Student: The target is a DUF2642 domain-containing protein from Bacillaceae, possibly just one domain of it, and the binder is an antibody Fv.

Target sequence: MSEYKHDYKHDHKHDHKKCKGIEDILRKLPPNSAVAGVYVNGGLVPLAAFSNLCDCLAYFIDEAGQVYVINVDSIDLIAFGEADVD

Starting design: VH: QVHLVQSGAEVKEPGSSVTVSCKASGGTFSLGPASWVRQAPGQGLEWMGGINLILDTTTSAQRFQGRVTFTADESTTTVYMDLSSLRSDDTAVYYCARREIVEPDPDVWRTTNHLQSWGQGTLVTVSS VL: EIVMTQSPATLSLSSGERATLSCRASRSVYTYLAWYQQKPGQAPRLLIYDASTRATGFSARFAGSGSGTEFTLTISSLQSEDSAIYYCQQLRGRGRWTFGQGTKVEIK

Folding the sequences together gives this model.
């Protein structure tokens, strides 16, 4: 067995609480992936790109270059779309 | 709020390099991005670039690419701008400026883009 | 690169008059626009952000407006302490922000 610890990434269950689509989607996104926005507590947060995921926090950049830090557990939906990059 | 203190004035020869430091003090030390803006004598403001400590990235205005480097030392809350291959038209006051962090929602916070806090400026003179 | 153009270059007015400063972007910056005031020998000071929100410490005589490509700074009832150079800055585009060349306001 490799050192990446298949038990740590154990997939014996797809607990919808643990395997929420949002966190799994973000974990697989490359840096700078286009994101038009995310919904947090029913409100749209307009964005441009995903940066990274770290310690249950998702990092984004909007069209003005403002950095957003959002609790992943509070993201209801990710709206993908083409980033308007100047 | 946050106070920005820059290193002292420097006189440099053409072809050399300069490092300007900008230390944040007072209040809660911000992890927010730092920007550098210069102003030649009698001229307007020119954005040079900056460092984003939240994203661990740097950005430079195209005219300075290859000549400017931005770094930071988090333990001393200090950011640095290194400008190389100095020319007489690099004579200017160099300002550091910081953006703020705001919390529009309990689960969301962001940086601002506007430059709320400014250092006092550092005069760099490049002999002609 | 988004080019910011300010007009006029110099605005000479009497105390009490209304000053109108223009800032134009080469493409839309939405409302991501700031204004700064700079007095001689001083660092710039944030005056307006988000096109129209006044920074703490500035009188209601200062008002920003506009969106897209056209922005205005208005100073009602000009005072002697308002003599300064005013810069706009676009804050759209990821970290490639640019300033206008400035408008100098002079009080006679």
């Amino acid at each position: 067995m490799s050192e990446y610890k298949h038990d740590y990434k154990h997939d014996h269950k797809h607990d919808h609480k643990k395997c929420k689509g949002i966190e799994d989607i973000l974990r697989k996104l490359p840096p700078n992936s286009a994101v038009a926005g995310v919904y947090v507590n029913g409100g749209l947060v307009p964005l441009a790109a995903f940066s990274n995921l770290c310690d249950c926090l998702a990092y984004f950049i909007d069209e003005a270059g403002q950095v957003y830090v959002i609790n992943v557990d509070s993201i209801d939906l990710i709206a993908f779309g083409e980033a308007d990059v100047d | 709020q946050v106070h920005l203190v820059q290193s002292g004035a420097e006189v440099k020869e053409p072809g050399s390099s300069v490092t300007v430091s900008c230390k944040a003090s007072g209040g809660t030390f911000s992890l927010g991005p730092a920007s550098w803006v210069r102003q030649a004598p009698g001229q307007g403001l020119e954005w040079m670039g900056g460092i984003n400590l939240i994203l661990d990235t740097t950005t430079s205005a195209q005219r300075f690419q290859g000549r400017v480097t931005f770094t930071a030392d988090e333990s001393t809350t200090t950011v640095y701008m290194d400008l190389s291959s100095l020319r007489s038209d690099d004579t200017a006051v160099y300002y550091c400026a910081r953006r703020e962090i705001v919390e529009p929602d309990p689960d969301v916070w962001r940086t601002t883009n506007h430059l709320q806090s400014w250092g006092q400026g550092t005069l760099v003179t490049v002999s002609s | 690169e988004i080019v910011m153009t300010q007009s006029p270059a110099t605005l000479s007015l009497s105390s009490g008059e209304r000053a109108t400063l223009s800032c134009r972007a080469s493409r839309s910056v939405y409302t991501y626009l700031a204004w700064y005031q700079q007095k001689p020998g001083q660092a710039p000071r944030l005056l307006i952000y988000d096109a129209s929100t006044r920074a703490t410490g500035f009188s209601a005589r200062f008002a920003g407006s506009g969106s897209g490509t056209e922005f205005t700074l208005t100073i009602s009832s000009l005072q002697s302490e308002d003599s300064a150079i005013y810069y706009c800055q676009q804050l759209r585009g990821r970290g490639r922000w640019t300033f206008g060349q400035g408008t100098k306001v002079e009080i006679k």

How does this design sit?

Tutor: Binder residues carry H: or L: for heavy or light chain, numbered sequentially along each, and target residues have no prefix. CDR-H3 runs alongside a target strand, with H:D107, H:W109 and H:T111 making backbone hydrogen bonds to N71, V69 and V67. H:V108 rests against V40, Y68 and I70, while H:R110 hydrogen-bonds to Q66. In CDR-H2, H:I54 and H:L55 cover the hydrophobic patch formed by Y59, I61 and V67. The light chain meets the A64 loop and forms salt bridges with D84 and D86.

All structures and outcomes here come from computed predictions, and no affinity is measured. Each step is compared with the incumbent, the best design so far.

Student: What does L:L91F do?

Tutor: It is predicted to be neutral. Leucine and phenylalanine both only graze A64, so the larger ring in CDR-L3 finds little extra surface. H:N113 gains a backbone hydrogen bond to Q66, but the starting design remains the incumbent.

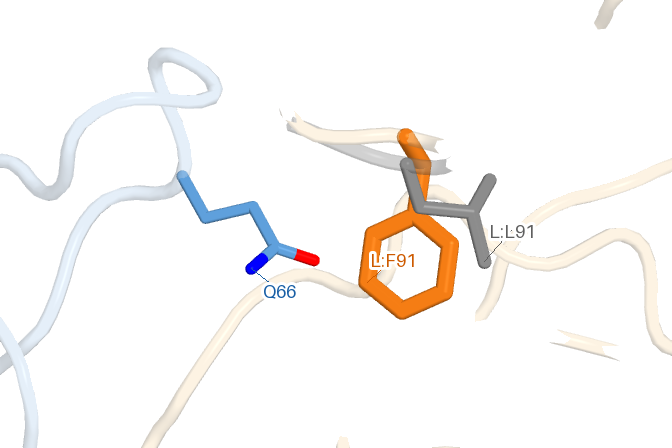
L:L91F near Q66, with the old binder overlaid on the new pose, the old side chain gray, the new one orange and target residues blue. Only one of the repeated predictions is pictured each time, with dashes for its possible hydrogen bonds; the text follows the consensus of the predictions, so the two can differ.

Student: And L:R94T, in the same loop?

Tutor: Predicted binding is stronger, and this becomes the incumbent. Arginine lies against I61, G65 and V85, whereas threonine keeps only I61. A small, uncharged side chain may suit that nonpolar spot better. Still, several polar contacts disappear, including the salt bridge from L:R92 to D84, so the contacts do not readily explain the gain.

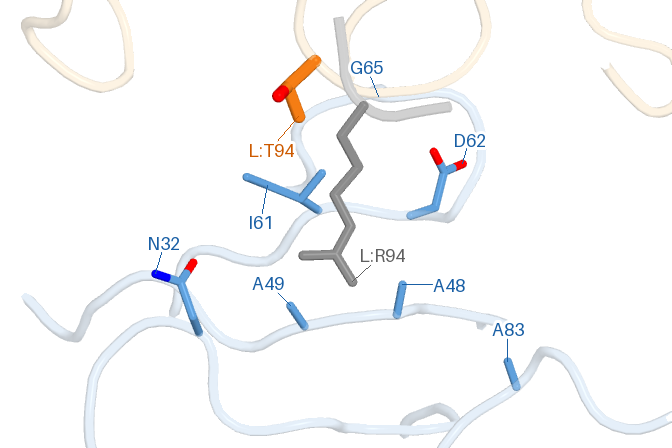
L:R94T with target residues including I61, D62 and G65.

Student: What about H:W109L with H:T111P?

Tutor: The pair scores far below the incumbent and is dropped. No reliable pose emerges. Both original residues pair with the target strand through their backbones, and proline has no amide hydrogen to donate, so it plausibly disrupts the pairing at V67. Losing the tryptophan ring against V69 could also matter.

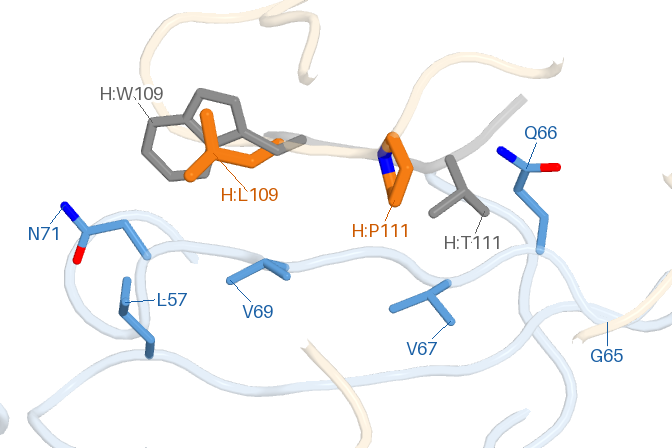
H:W109L and H:T111P beside Q66, V67 and V69.

Student: How do H:I54L and H:T111I fare?

Tutor: They rank higher, and both join the incumbent. H:I111 gives up threonine's additional hydrogen bond to the V67 backbone but keeps the strand pairing and the packing. Isoleucine is β-branched and hydrophobic, a reasonable neighbor for a valine in a strand. H:L54 only brushes Y59, where isoleucine lay against Y59 and V67. This step alone cannot divide the credit.

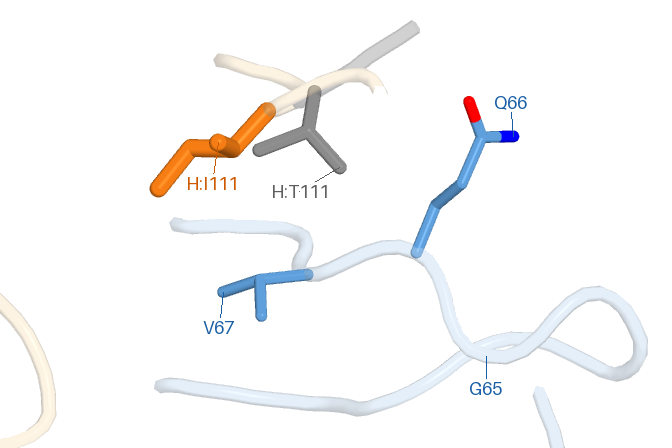
H:T111I beside G65, Q66 and V67.

Student: Next are H:P104L, H:W109R, H:I111T and L:T94R.

Tutor: The calculation finds them about level with the incumbent, which stays. H:L104 reaches Y68, where proline has no steady contact. H:R109 keeps the backbone bond to V69 but loses the packing. H:T111 regains its extra hydrogen bond, and L:R94 contacts N32 and I61 in place of threonine's current neighbor, G65. Gains and losses may cancel.

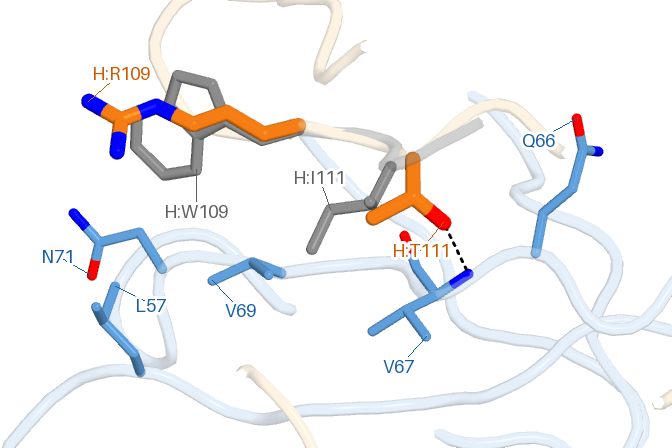
H:W109R and H:I111T alongside V67, V69 and N71.

Student: What happens with H:L55Y, H:D107A, H:T112G and L:Y32D?

Tutor: They are strongly disfavored by the calculation, and the pose becomes uncertain. Alanine cannot make the side-chain hydrogen bond from H:D107 to S74, and glycine may loosen CDR-H3 near Q66. Tyrosine adds bulk against Y59 and V67, while aspartate puts a charge beside A64. Any of these could contribute, and none is kept.

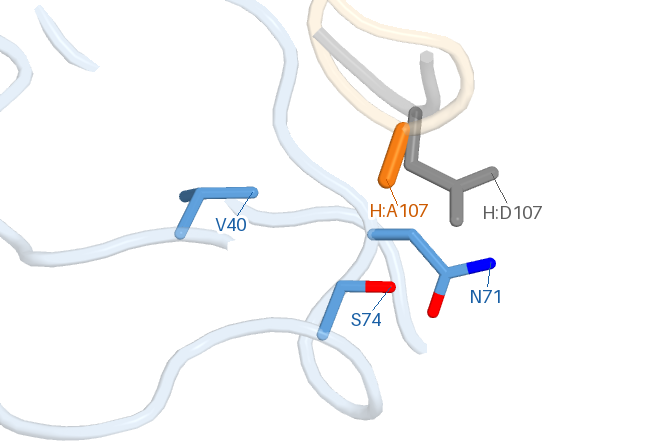
H:D107A with V40, N71 and S74.

Student: And H:W109S, H:I111T, L:L91G and L:T94L?

Tutor: Predicted binding is much weaker, so the incumbent holds. Serine offers little surface to cover V69, and the two light-chain mutations may reshape CDR-L3 near A64 and G65. With no trustworthy pose, those explanations remain guesses.

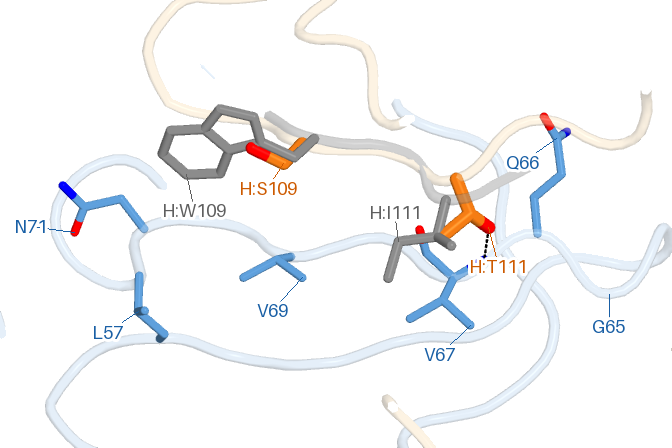
H:W109S and H:I111T near L57, V67 and V69.

Student: Suppose CDR-H3 takes H:D107Y, H:W109I, H:T112A and H:N113Y.

Tutor: That set is predicted to be highly deleterious and is discarded. The model cannot place the binder with confidence. Tyrosines replace two small polar residues that hydrogen-bond to S74 and the A64 backbone, perhaps crowding both ends of the paired segment. The ring against V69 goes too.

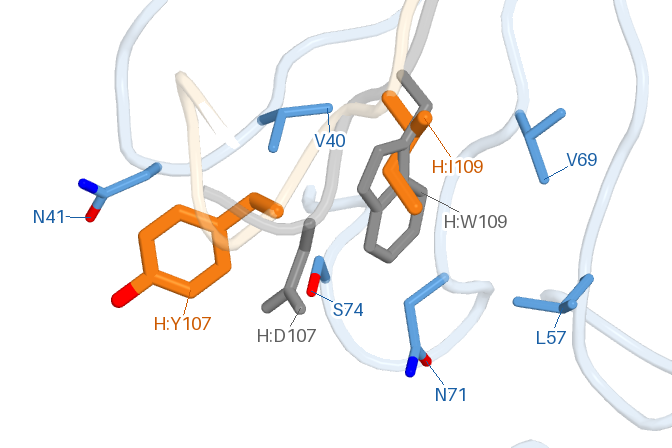
H:D107Y and H:W109I with V69, N71 and S74.

Student: What of H:W109I, H:T112L, L:L91I and L:T94P?

Tutor: This variant ranks lower and is not kept. The pose shifts, and H:I109 retains the backbone bond to V69 without the packing. H:L112 makes fuller contact with Q66, but L:I91 still only grazes A64 and L:P94 eases away from G65. H:R110 trades its Q66 hydrogen bond for a salt bridge with D62. That bridge and new hydrogen bonds to N41 apparently fail to compensate.

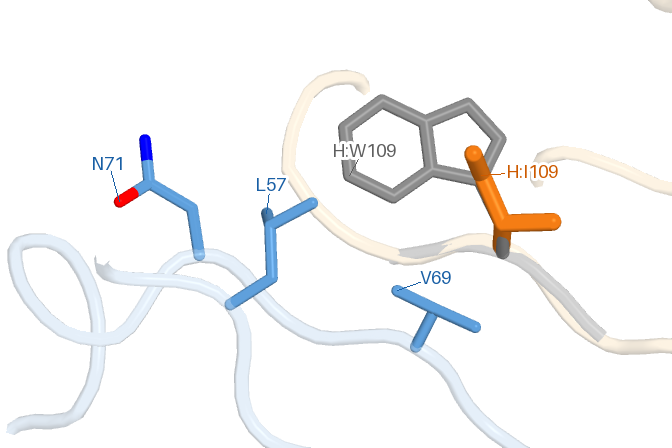
H:W109I near L57, V69 and N71.

Student: What does H:I111T do by itself?

Tutor: It scores below the incumbent, so isoleucine stays. Threonine restores the extra hydrogen bond to the V67 backbone, and H:L55 moves from Y59 to I61. This isolated comparison suggests that, in this background, hydrophobic surface is worth more than the added bond.

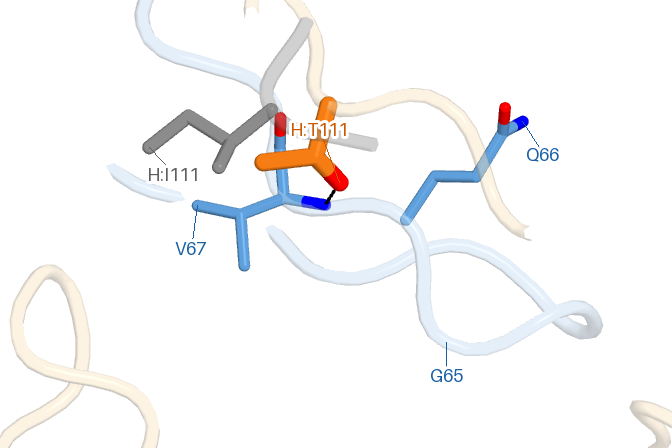
H:I111T beside G65, Q66 and V67.

Student: And H:I111T together with L:Y32T?

Tutor: Again predicted binding is weaker, and neither is adopted. H:T111 makes the same contacts as in the previous step, and H:L54 now reaches V67. In CDR-L1, threonine lies against A64 just as tyrosine does. Since H:I111T loses ground alone, the decline need not come from L:T32.

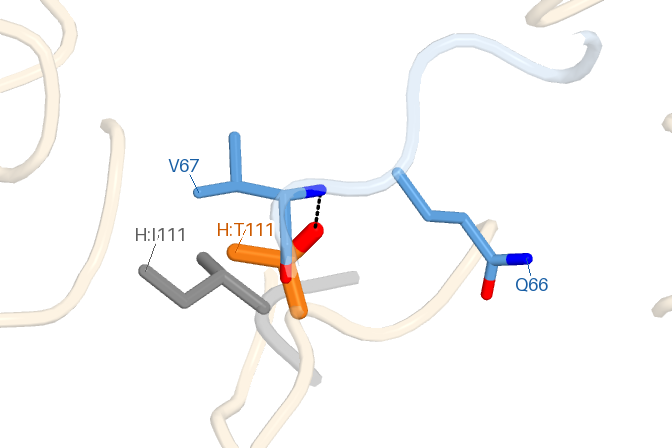
H:I111T next to Q66 and V67.

Student: How about H:D107H and H:I111V?

Tutor: The calculation disfavors them, leaving the incumbent in place. Both positions keep their backbone bonds and packing, but histidine loses the hydrogen bond to S74. That residue lies in a helix, where a short carboxylate may fit particularly well. Valine also offers V67 less surface, so the cost could come from either mutation.

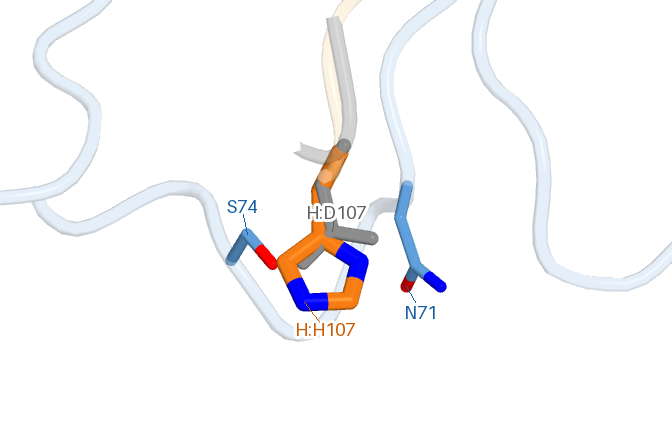
H:D107H with N71 and S74.

Student: Now H:D107Y, H:V108R, H:I111V and L:Y32F.

Tutor: These rank far lower and are set aside, with no dependable pose. H:V108 normally nestles among V40, Y68 and I70, a hydrophobic site likely to resist a long, charged arginine. The aspartate facing S74 is also gone. The other two mutations are chemically milder, though their effects cannot be separated.

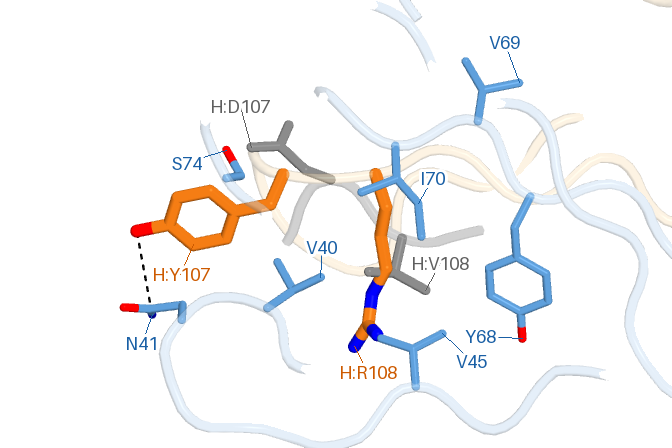
H:D107Y and H:V108R among V40, Y68, I70 and S74.

Student: What comes of H:L55I, H:R110S, H:N113S and L:R27L?

Tutor: The combination falls far below the incumbent in score and is dropped. Its placement is unresolved. The serines are probably too short to reproduce the packing of H:R110 and H:N113 around Q66, or arginine's reach to Y68. Isoleucine changes the shape presented to Y59 and V67, while L:R27 has no steady contact left to lose.

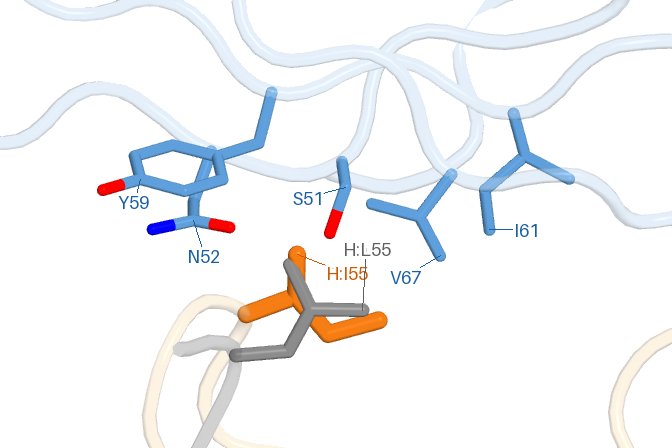
H:L55I near Y59, I61 and V67.

Student: And H:L54W with L:Y32L?

Tutor: They are predicted to be neutral, so the incumbent is unchanged. Tryptophan lies against Y59 and V69, where leucine only brushes Y59, and L:L32 keeps the A64 contact. H:N113 loses its hydrogen bond to the A64 backbone. There seems to be room for a large ring, but no net benefit appears.

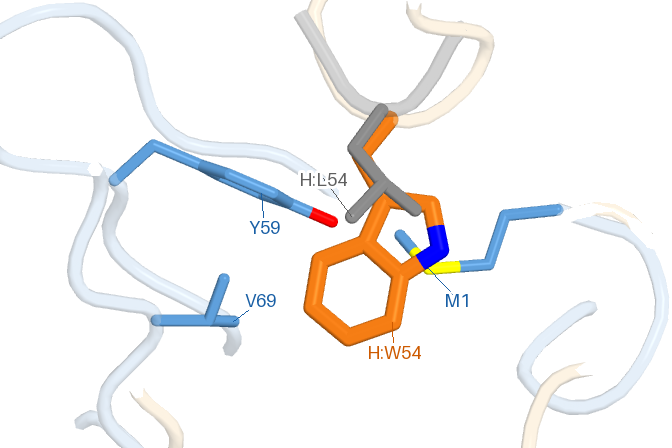
H:L54W with M1, Y59 and V69.

Student: What about H:D107N, H:W109R, H:I111T and L:T94R?

Tutor: Predicted binding is far weaker, and the set is discarded. All three strand pairings survive, but H:N107 loses the S74 hydrogen bond, H:R109 loses the V69 packing, and H:T111 lacks its extra bond. L:R94 again meets N32 and I61. The earlier neutral set shares three of these mutations, with H:P104L in place of H:D107N. That suggests the aspartate matters, the leucine compensates, or both.

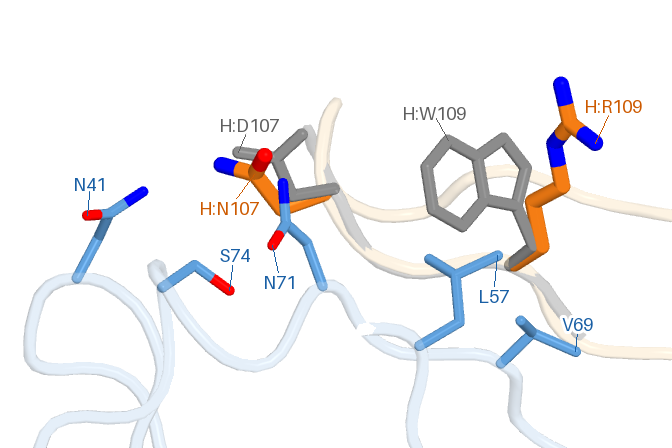
H:D107N and H:W109R near V69, N71 and S74.

Student: How do H:R99Q, H:I101L, H:I111T and L:Y32I fare?

Tutor: They are predicted to be beneficial, and all four enter the incumbent. Neither H:99 nor H:101 touches the target steadily, before or after. L:I32 keeps the A64 contact, and H:T111 regains its extra bond to V67. The pose shifts: H:L54 reaches V67, H:L55 exchanges Y59 for I61, and H:N113 hydrogen-bonds to Q66 instead of A64. Because H:I111T alone ranks lower, its companions presumably supply the gain or change its setting, perhaps by reshaping CDR-H3.

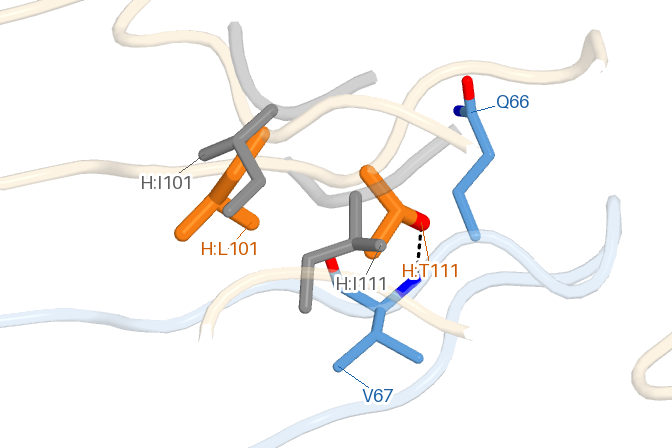
H:I111T and H:I101L, shown with Q66 and V67.

Student: Which design is best overall?

Tutor: That last one, which ranks far above the start and has a confidently predicted interface. It carries H:I54L, H:R99Q, H:I101L, L:Y32I and L:R94T, with H:111 back at threonine.

Final design: VH: QVHLVQSGAEVKEPGSSVTVSCKASGGTFSLGPASWVRQAPGQGLEWMGGINLLLDTTTSAQRFQGRVTFTADESTTTVYMDLSSLRSDDTAVYYCARQELVEPDPDVWRTTNHLQSWGQGTLVTVSS VL: EIVMTQSPATLSLSSGERATLSCRASRSVYTILAWYQQKPGQAPRLLIYDASTRATGFSARFAGSGSGTEFTLTISSLQSEDSAIYYCQQLRGTGRWTFGQGTKVEIK

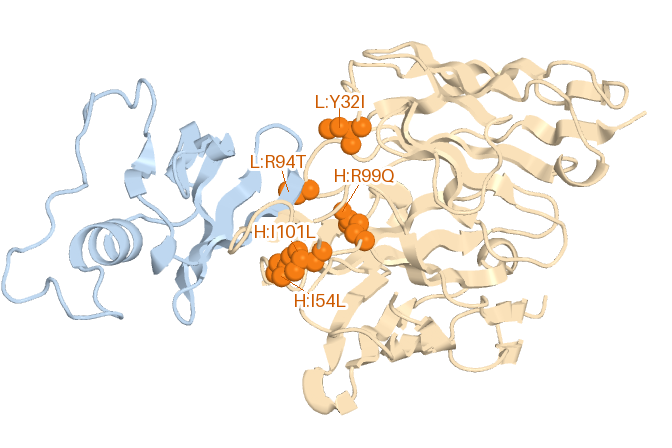
The final complex, with the target pale blue, the binder pale orange and side chains that differ from the start as orange spheres.

Student: So what does this target want from a binder?

Tutor: The predictions favor a CDR-H3 that pairs its backbone with V67, V69 and N71. Along it, they favor aspartate at H:107 for S74, a compact hydrophobe at H:108, tryptophan at H:109 against V69, and H:R110 and H:N113 around Q66. H:111 suits a β-branched residue, isoleucine or threonine depending on the background.

Around that core, the best design places leucines at H:54 and H:55 over Y59, I61 and V67, a nonpolar L:32 against A64, and a small, uncharged L:94 by I61 and G65.

The predictions argue against proline in the paired segment, charge at H:108, replacing H:D107, and shortening the side chains around Q66. Those warnings come from combined mutations, so each is an inference. Extra hydrogen bonds or packing alone do not ensure a higher rank.